Mutating a minibinder against a Schlafen AlbA-2 domain-containing protein

The target, a Schlafen AlbA-2 domain-containing protein: MNIFQMEKKMPALIKELIQLNEGKTLEFKRDLSSPKNFLKTLVAFANSAGGRLVFGVEDKTQAIVGIENPLDEEERLCNIISDSIEPRLVPNIEMTTIEEKTLFIVEVF

The starting binder: SLASEYKKADKIVEQLKKEILEAFENANGDFDGVVDKYFKKFKILFLGFPKEVIIYAGEQIEEYFIYLLKKFQ

Backbone model:
């Protein structure tokens, strides 16, 4: 990585973030412990311009804490959504890892 | 408020700078790996901020990366 590459890559990242945020809401949740609350958020996203819900981030501090047992918790998340929200609402669910901490990114359009 | 969003961003940027410096000191020449890691972290942490704040924070982090690249190369 040289300075010229950095001067191209960082503005490209900034532009990407601005485009990702346009007209959309973002909410952080530490974990899946409050299904009623995050289901309300997903329904609100479905009734609006859409949004993103990121699991594994502490909302007040924005500390990246990750999800324990991420494969089991992803299955649990899918089951909660499938059982609780109308079948035509199909969120996009992605897993990503930062510093060995797994996050879930849930998008509703 | 917009002022409170800038305050939050300043705290995150300050913490990121500390982590990035330590990562450069321990990179053993792998600065690409450090940049890739902290670009991903920046993206997640700033995903929900206003456009103006993202630009502000991104410019601070870019300047700091350039400073470190000059210092360690």
């Amino acid at each position: 990585m040289n300075i010229f590459q950095m001067e191209k890559k960082m503005p490209a990242l900034i532009k990407e973030l601005i485009q990702l945020n346009e007209g959309k809401t973002l909410e952080f949740k530490r974990d899946l412990s409050s299904p009623k609350n995050f289901l309300k958020t997903l329904v609100a996203f479905a009734n609006s311009a859409g949004g993103r819900l990121v699991f594994g981030v502490e909302d007040k501090t924005q500390a990246i804490v990750g999800i324990e047992n991420p494969l089991d918790e992803e299955e649990r998340l899918c089951n909660i959504i499938s059982d609780s929200i109308e079948p035509r609402l199909v969120p996009n669910i992605e897993m990503t890892t930062i510093e060995e901490k797994t996050l879930f990114i849930v998008e509703v359009f | 408020s917009l002022a409170s969003e800038y305050k939050k961003a300043d705290k995150i940027v300050e913490q990121l700078k500390k982590e990035i410096l330590e990562a450069f000191e321990n990179a053993n020449g792998d600065f690409d790996g450090v940049v890739d890691k902290y670009f991903k972290k920046f993206k997640i942490l700033f995903l929900g901020f206003p456009k103006e704040v993202i630009i502000y924070a991104g410019e601070q982090i870019e300047e700091y990366f350039i400073y470190l690249l000059k210092k360690f190369q």

Every structure and binding outcome described here was predicted by computation, not measured.

1. The first step, K37E, reversed a charge in binder helix 2, where Lys37 had formed a salt bridge with target Glu99. The ranking was essentially unchanged, and the starting design remained the running best. Binder Glu37 lay against target Ile98 and hydrogen-bonded to the backbone of Glu99, which may have offset the cost of bringing like charges together.

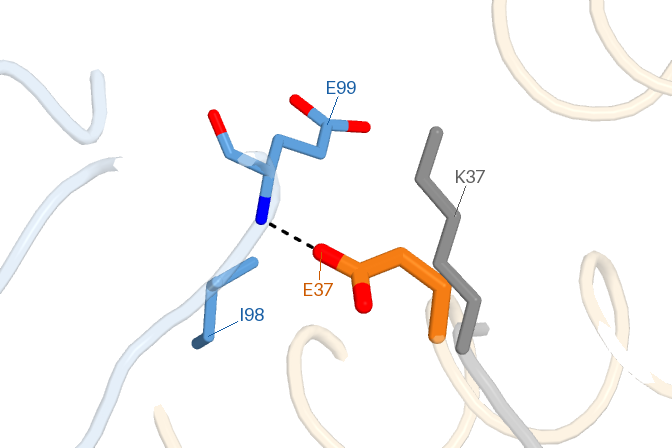
K37E beside target Ile98 and Glu99, with the old side chain gray, the new one orange and target residues blue. The close-ups each come from a single predicted structure, whose polar contacts are dashed; the text follows the consensus of the predictions, so the two can differ.

2. K40L and K43M replaced two helix 2 lysines with hydrophobic residues. Binder Lys40 had hydrogen-bonded to target Thr96 and Thr97 and touched Ile98, while binder Lys43 had rested on target Leu13 and Leu17 and paired with Glu16. The variant ranked far lower and was dropped. It could not be placed reliably on the target, so the loss of polar bonds was only a possible cause.

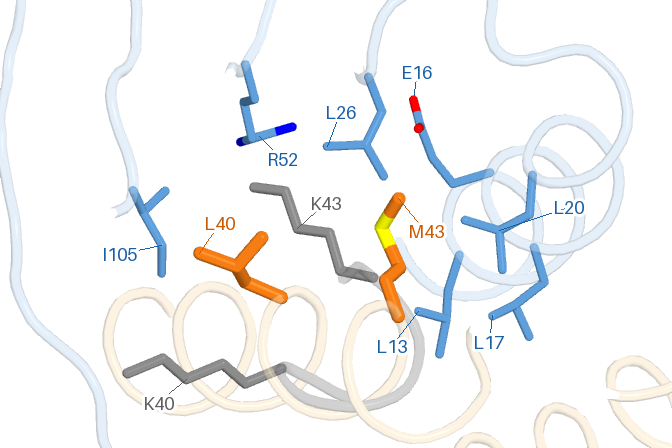
K40L and K43M with target Leu13, Glu16, Leu17 and Ile105.

3. K40L and K43M were tried again, now with K7E in helix 1 and G33S in helix 2, at positions that had no stable contact with the target. The modelled interface improved, and all four mutations entered the running best. Binder Leu40 settled against target Ile98 and Ile105, and binder Met43 against target Leu17. Binder Ile44 also reached target Phe28 and Val57, and binder Asp36 paired with target Lys9. Nonpolar side chains plausibly suited this hydrophobic surface, but after step 2 they could not take the credit alone: K7E, G33S or both mattered in a way the contacts did not reveal.

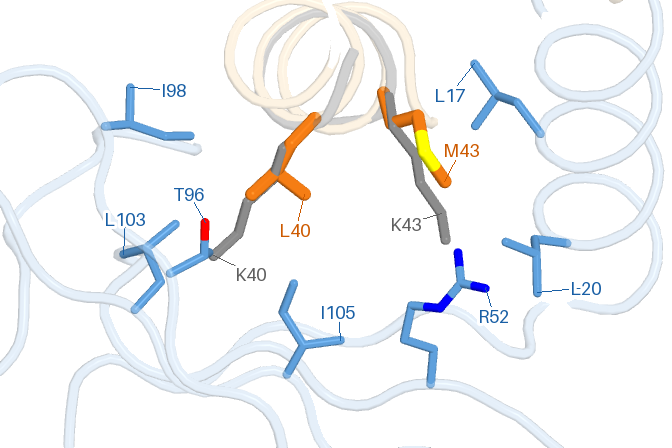
K40L and K43M near target Leu17, Ile98 and Ile105, with the old binder superimposed on the new pose.

4. K37E was applied to the new running best, in which binder Lys37 leaned on target Thr97. This design ranked far lower and was discarded. No dependable binding geometry emerged to show why a previously neutral mutation had become costly.

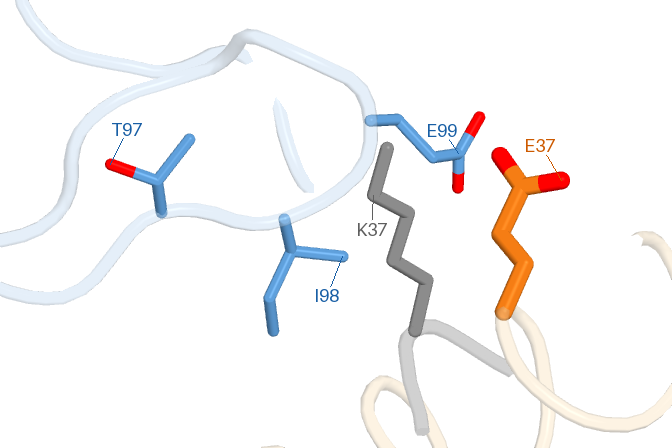
K37E with target Thr97, Ile98 and Glu99.

5. L47E put an acid in the loop between binder helices 2 and 3, where Leu47 had touched target Asn21, Leu26 and Phe28. The modelled interaction got stronger, and the mutation was kept. Binder Glu47 still lay against target Leu26 and Phe28 and added a backbone hydrogen bond to Gln62, while binder Tyr38 gained a hydrogen bond to target Glu99. The methylene groups of glutamate probably preserved some packing as the loop settled into a better position.

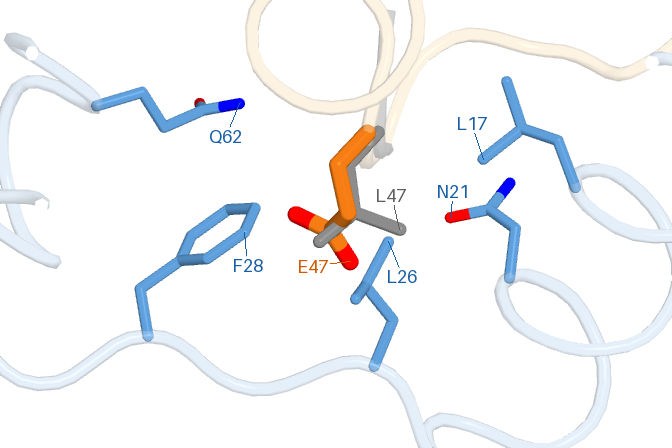
L47E with target Asn21, Leu26, Phe28 and Gln62.

6. Y38P replaced the helix 2 tyrosine that had just gained that bond to target Glu99. The modelled interface deteriorated sharply, so tyrosine stayed. Binder Pro38 made no lasting contact, and packing shifted elsewhere. Besides removing the hydroxyl, proline probably disturbed the helix, since it lacks the backbone NH used in helical hydrogen bonding.

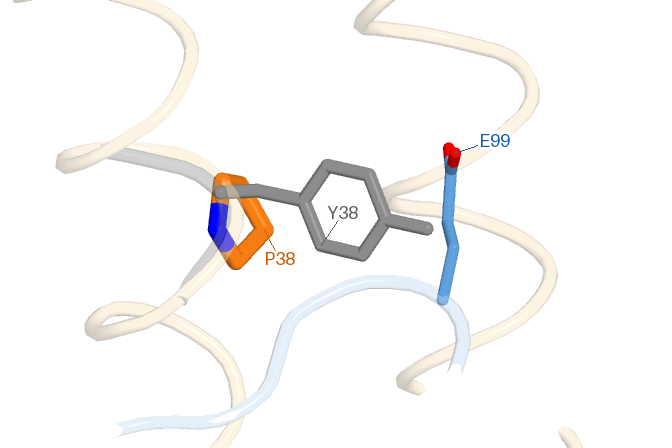
Y38P beside target Glu99.

7. This step combined D32W and F39V in helix 2 with G58W and E62I in helix 3. Binder Asp32 had hydrogen-bonded to the backbone of target Met1, and binder Phe39 had covered target Met10, Leu13 and Ile14. Binder Gly58 had only grazed target Met10 and Ile14, while binder Glu62 had met target Met10 and Pro11. The combination ranked much lower and was set aside. Its placement was uncertain; the lost phenyl ring or crowding by tryptophan could have contributed, but no mutation was isolated.

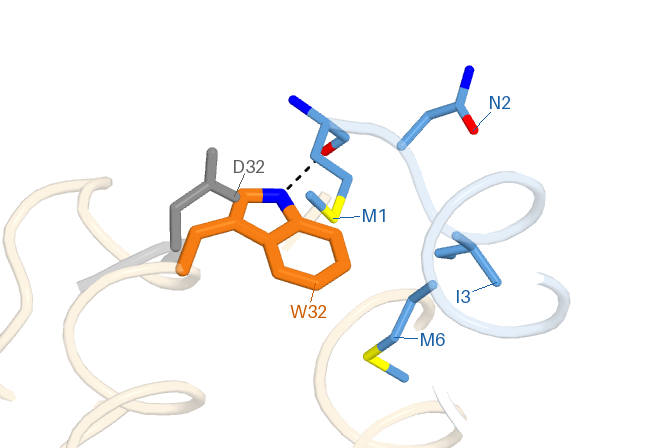
D32W with target Met1, Asn2, Ile3 and Met6.

8. Four conservative mutations came together: I44L in helix 2, and I55L, E62D and I66L in helix 3. Binder Ile44 had nestled among target Phe28, Val57, Gln62 and Ile64. The other three positions had lined the target's helical region, touching Ile3, Met6, Glu7, Met10, Pro11 and Ile18 between them. The design ranked far lower and was not kept. With no trustworthy model of the complex, the result suggested only that similar chemistry could not stand in for shape.

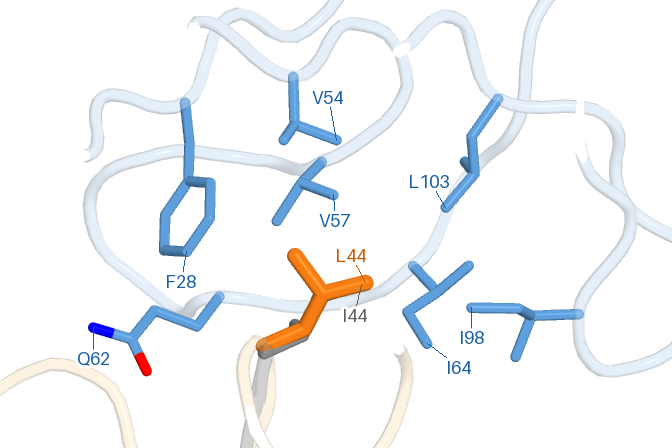
I44L among target Phe28, Val57, Gln62, Ile64 and Leu103.

9. I44L was next made alone, at the same site beside target Phe28, Val57, Gln62 and Ile64. It too ranked far lower, and isoleucine was retained. Although the binder had no well-defined position, this mutation was evidently sufficient for a large loss. The site may have required isoleucine's branch close to the backbone. The effects of the other step 8 mutations remained unknown.

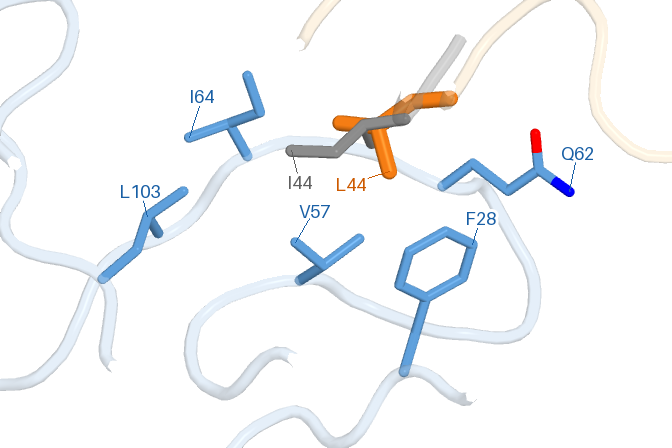
I44L with target Phe28, Val57, Gln62 and Ile64.

10. I66W enlarged a helix 3 residue that had sat against target Ile3, Met6 and Glu7. The variant ranked far below the running best and was dropped. The prediction gave no reliable arrangement, perhaps because the indole ring was too bulky to fit against the target helix.

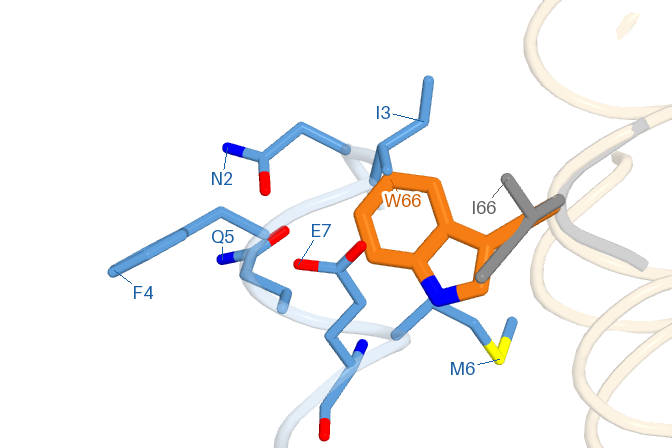
I66W near target Ile3, Met6 and Glu7, with the variant superimposed on the earlier design's pose.

11. E5D in helix 1 was paired with K37E. Binder Glu5 had no regular partner on the target, whereas binder Lys37 now touched target Thr97 and Ile98 and hydrogen-bonded to the Thr97 backbone. The modelled interface improved, and both mutations were carried forward. Binder Glu37 contacted target Ile98 and bonded to the Glu99 backbone, while binder Phe39 exchanged target Ile14 for Met6 and Lys9. K37E had thus been neutral, harmful and part of a gain. Since the same backbone bond appeared in step 1, the difference probably lay in the surrounding sequence, including E5D or L47E.

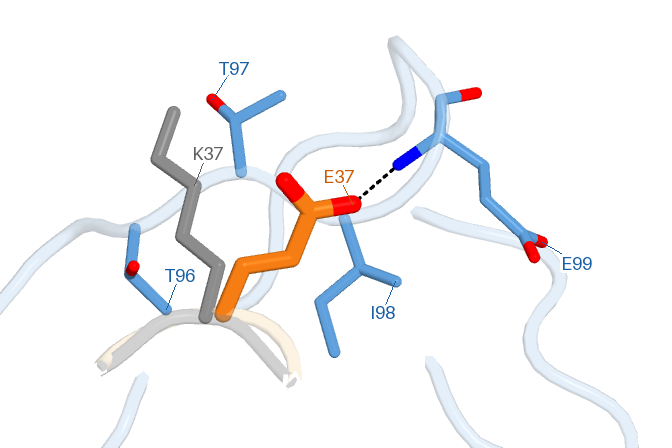
K37E with target Thr96, Thr97, Ile98 and Glu99.

12. K41A and I44A cut two helix 2 side chains back to methyl groups. Binder Lys41 had lain across target Ile64 and Ile98 and formed a salt bridge with Glu99; binder Ile44 had fitted against target Phe28, Val57 and Ile64. The double mutant ranked much lower and was rejected. It could not be positioned with confidence, plausibly because both packing and a charge pair were removed, though the two mutations were not separated.

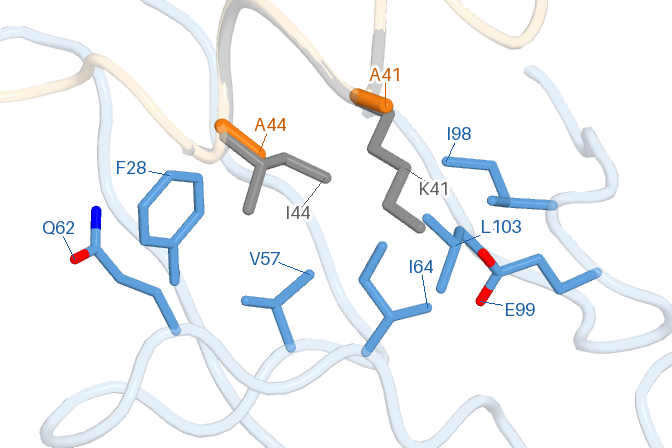
K41A and I44A near target Phe28, Val57, Ile64 and Glu99, with the variant overlaid on the earlier design's pose.

13. I54S placed a small polar residue in binder helix 3, where Ile54 had pressed against target Leu17 and Ile18. The result ranked far lower, leaving the running best unchanged. Its binding mode was unresolved, but serine was probably a poor cover for these hydrophobic side chains.

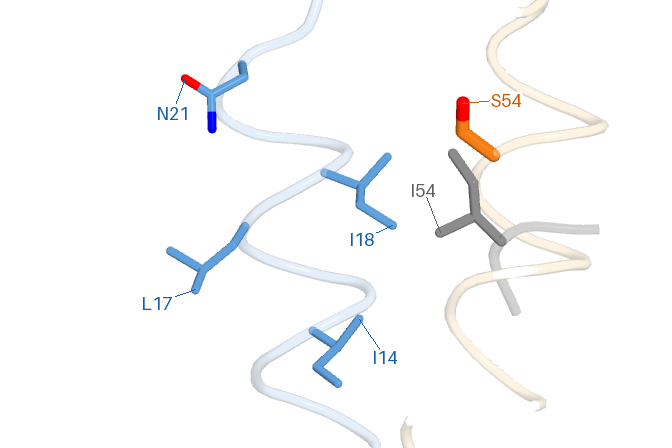
I54S with target Ile14, Leu17, Ile18 and Asn21.

14. A3P altered the beginning of binder helix 1, where Ala3 had no persistent contact with the target. The modelled interaction became stronger, and proline joined the running best. Binder Pro3 also stayed clear of the target, but binder Met43 gained target Leu13 and Glu16, and binder Asp36 lost its salt bridge to target Lys9. Proline is generally better tolerated in a helix's first turn than in its middle, so a subtle effect on the fold was possible. The contacts offered no direct explanation.

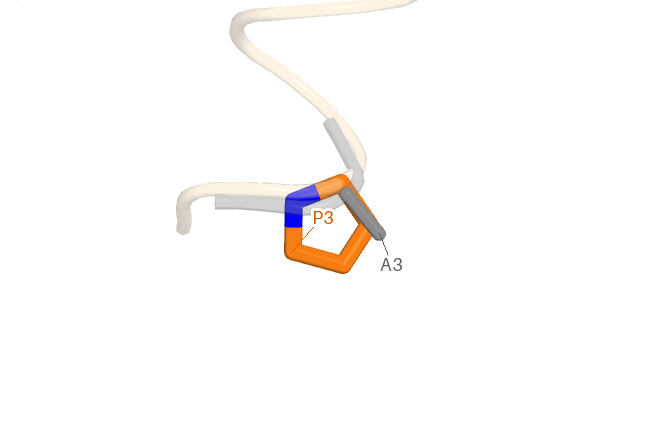
A3P, with no target residue near enough to be drawn.

15. M43F introduced an aromatic ring in binder helix 2, where Met43 had stretched over target Leu13, Glu16 and Leu17. The modelled interface deteriorated greatly, and methionine was retained. Binder Phe43 kept those partners and added target Leu20 and Leu26, but binder Tyr38 lost its bond to target Glu99. Touching more residues did not mean fitting better: the rigid ring may have displaced the helix where flexible methionine could adapt.

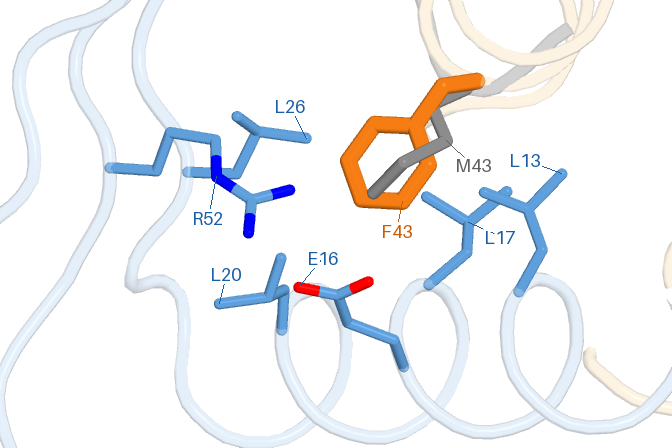
M43F with target Leu13, Glu16, Leu17, Leu20 and Leu26.

16. D32I changed the helix 2 aspartate that had touched target Met1 and hydrogen-bonded to its backbone. The modelled interaction got much weaker, so the mutation was dropped. Binder Ile32 still touched target Met1 but could not make the bond. Binder Phe39 slipped from target Met6 and Lys9, and binder Phe42 from target Met10, suggesting that the aspartate had helped to align the helix.

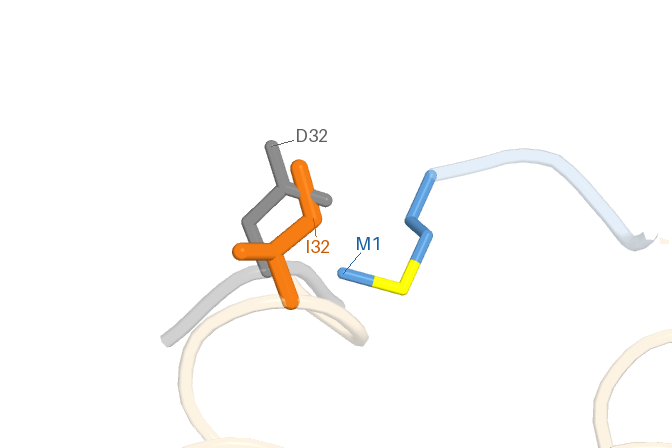
D32I beside target Met1.

17. V35A and L45H in helix 2 were combined with E47L in the loop and K51F in helix 3. Binder Val35 had contacted target Met1 and Met6, and binder Leu45 had just brushed target Gln62. Binder Glu47 had engaged target Leu26, Phe28 and Gln62, and binder Lys51 had rested on target Ile18. The design ranked far lower and was discarded. No convincing complex was predicted. Undoing step 5 may have contributed, but so could any of the other mutations.

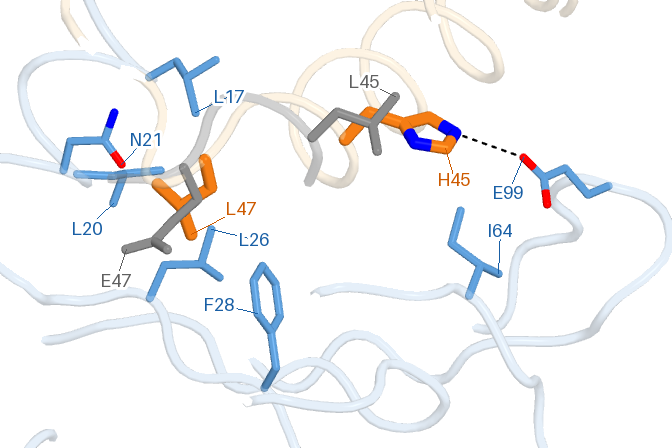
E47L and L45H with target Asn21, Leu26, Phe28 and Ile64.

18. This step made F39R in helix 2, E47N in the loop, and E62A and F65Y in helix 3. Binder Phe39 had covered target Met6, Lys9, Met10 and Leu13, and binder Glu47 had bonded to target Gln62. Binder Glu62 had touched target Met10 and Pro11, and binder Phe65 target Met6. The modelled interface deteriorated severely, and none was kept. Binder Arg39 gained a salt bridge to target Glu16, but approached target Arg52 and retained only Leu13 of the old partners. Binder Asn47 lost the backbone bond, Ala62 lost target Pro11, and binder Tyr65 added target Met10. A charge in place of the central phenyl ring was a plausible cause, though it was not tested alone.

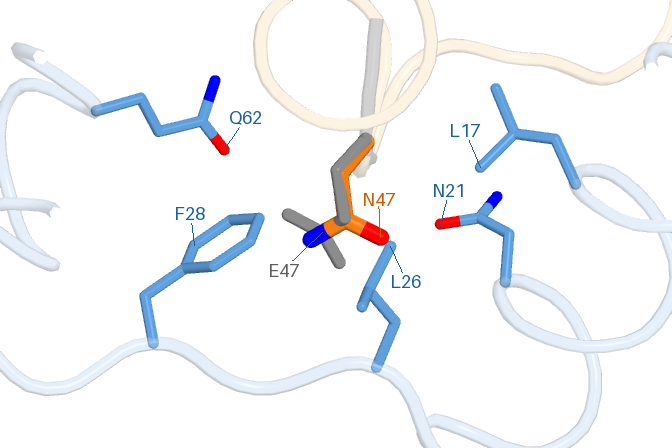
E47N with target Asn21, Leu26, Phe28 and Gln62.

19. G48Y added a large side chain to the binder loop, where the backbone of Gly48 had hydrogen-bonded to target Asn21. The modelled interaction got weaker, and glycine stayed. Binder Tyr48 lost that bond and only skimmed target Phe28 and Gln62, while binder Tyr38 lost its bond to target Glu99. The loop probably relied on glycine's backbone freedom.

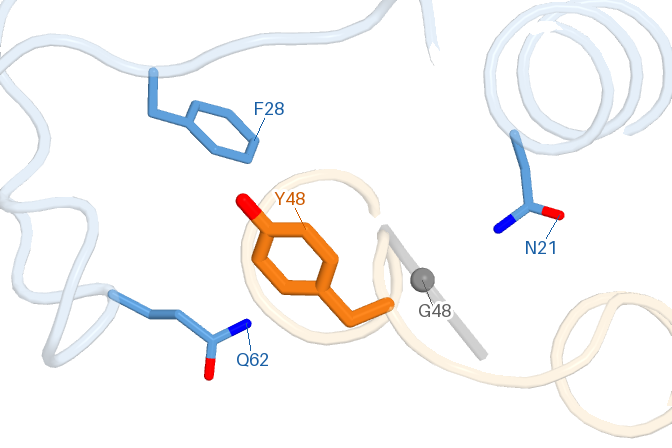
G48Y with target Asn21, Phe28 and Gln62.

The best design overall came from step 14 and carried A3P, E5D, K7E, G33S, K37E, K40L, K43M and L47E. It ranked far higher than the start, and its interface was predicted with confidence.

Its sequence: SLPSDYEKADKIVEQLKKEILEAFENANGDFDSVVDEYFLKFMILFEGFPKEVIIYAGEQIEEYFIYLLKKFQ

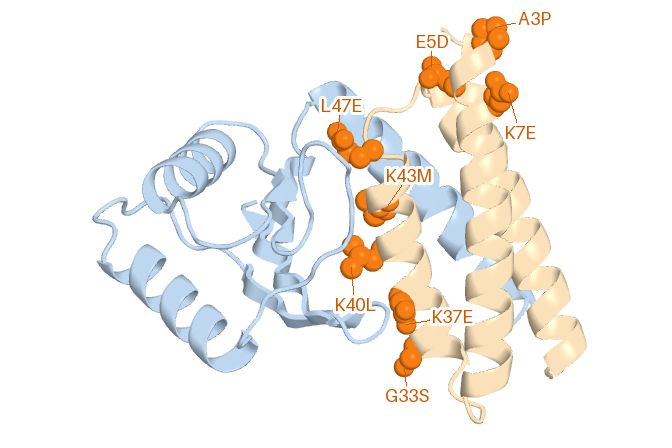
The final complex, with the target pale blue, the binder pale orange and side chains that differ from the start as orange spheres.

For this target, the predictions favored a closely fitted hydrophobic face along binder helix 2. Binder Phe39 and flexible Met43 covered the target's helical region, binder Leu40 met target Ile98 and Ile105, and β-branched binder Ile44 fitted target Phe28, Val57 and Ile64. Helix 3 extended this face with medium-sized aliphatic residues, binder Ile54 against target Leu17 and Ile18, and binder Ile66 against target Ile3 and Met6.

Around that face, the predictions favored polar anchors: binder Asp32 at target Met1, binder Tyr38 and Lys41 at target Glu99, and backbone bonds from binder Glu47 and Gly48 to target Gln62 and Asn21. Binder Glu37, Leu40 and Met43 were favored only in company with other mutations. Within the binder, the predictions argued against proline at position 38, bulky rings at 43, 48 or 66, a small polar residue at 54, a nonpolar one at 32, and even leucine in place of Ile44.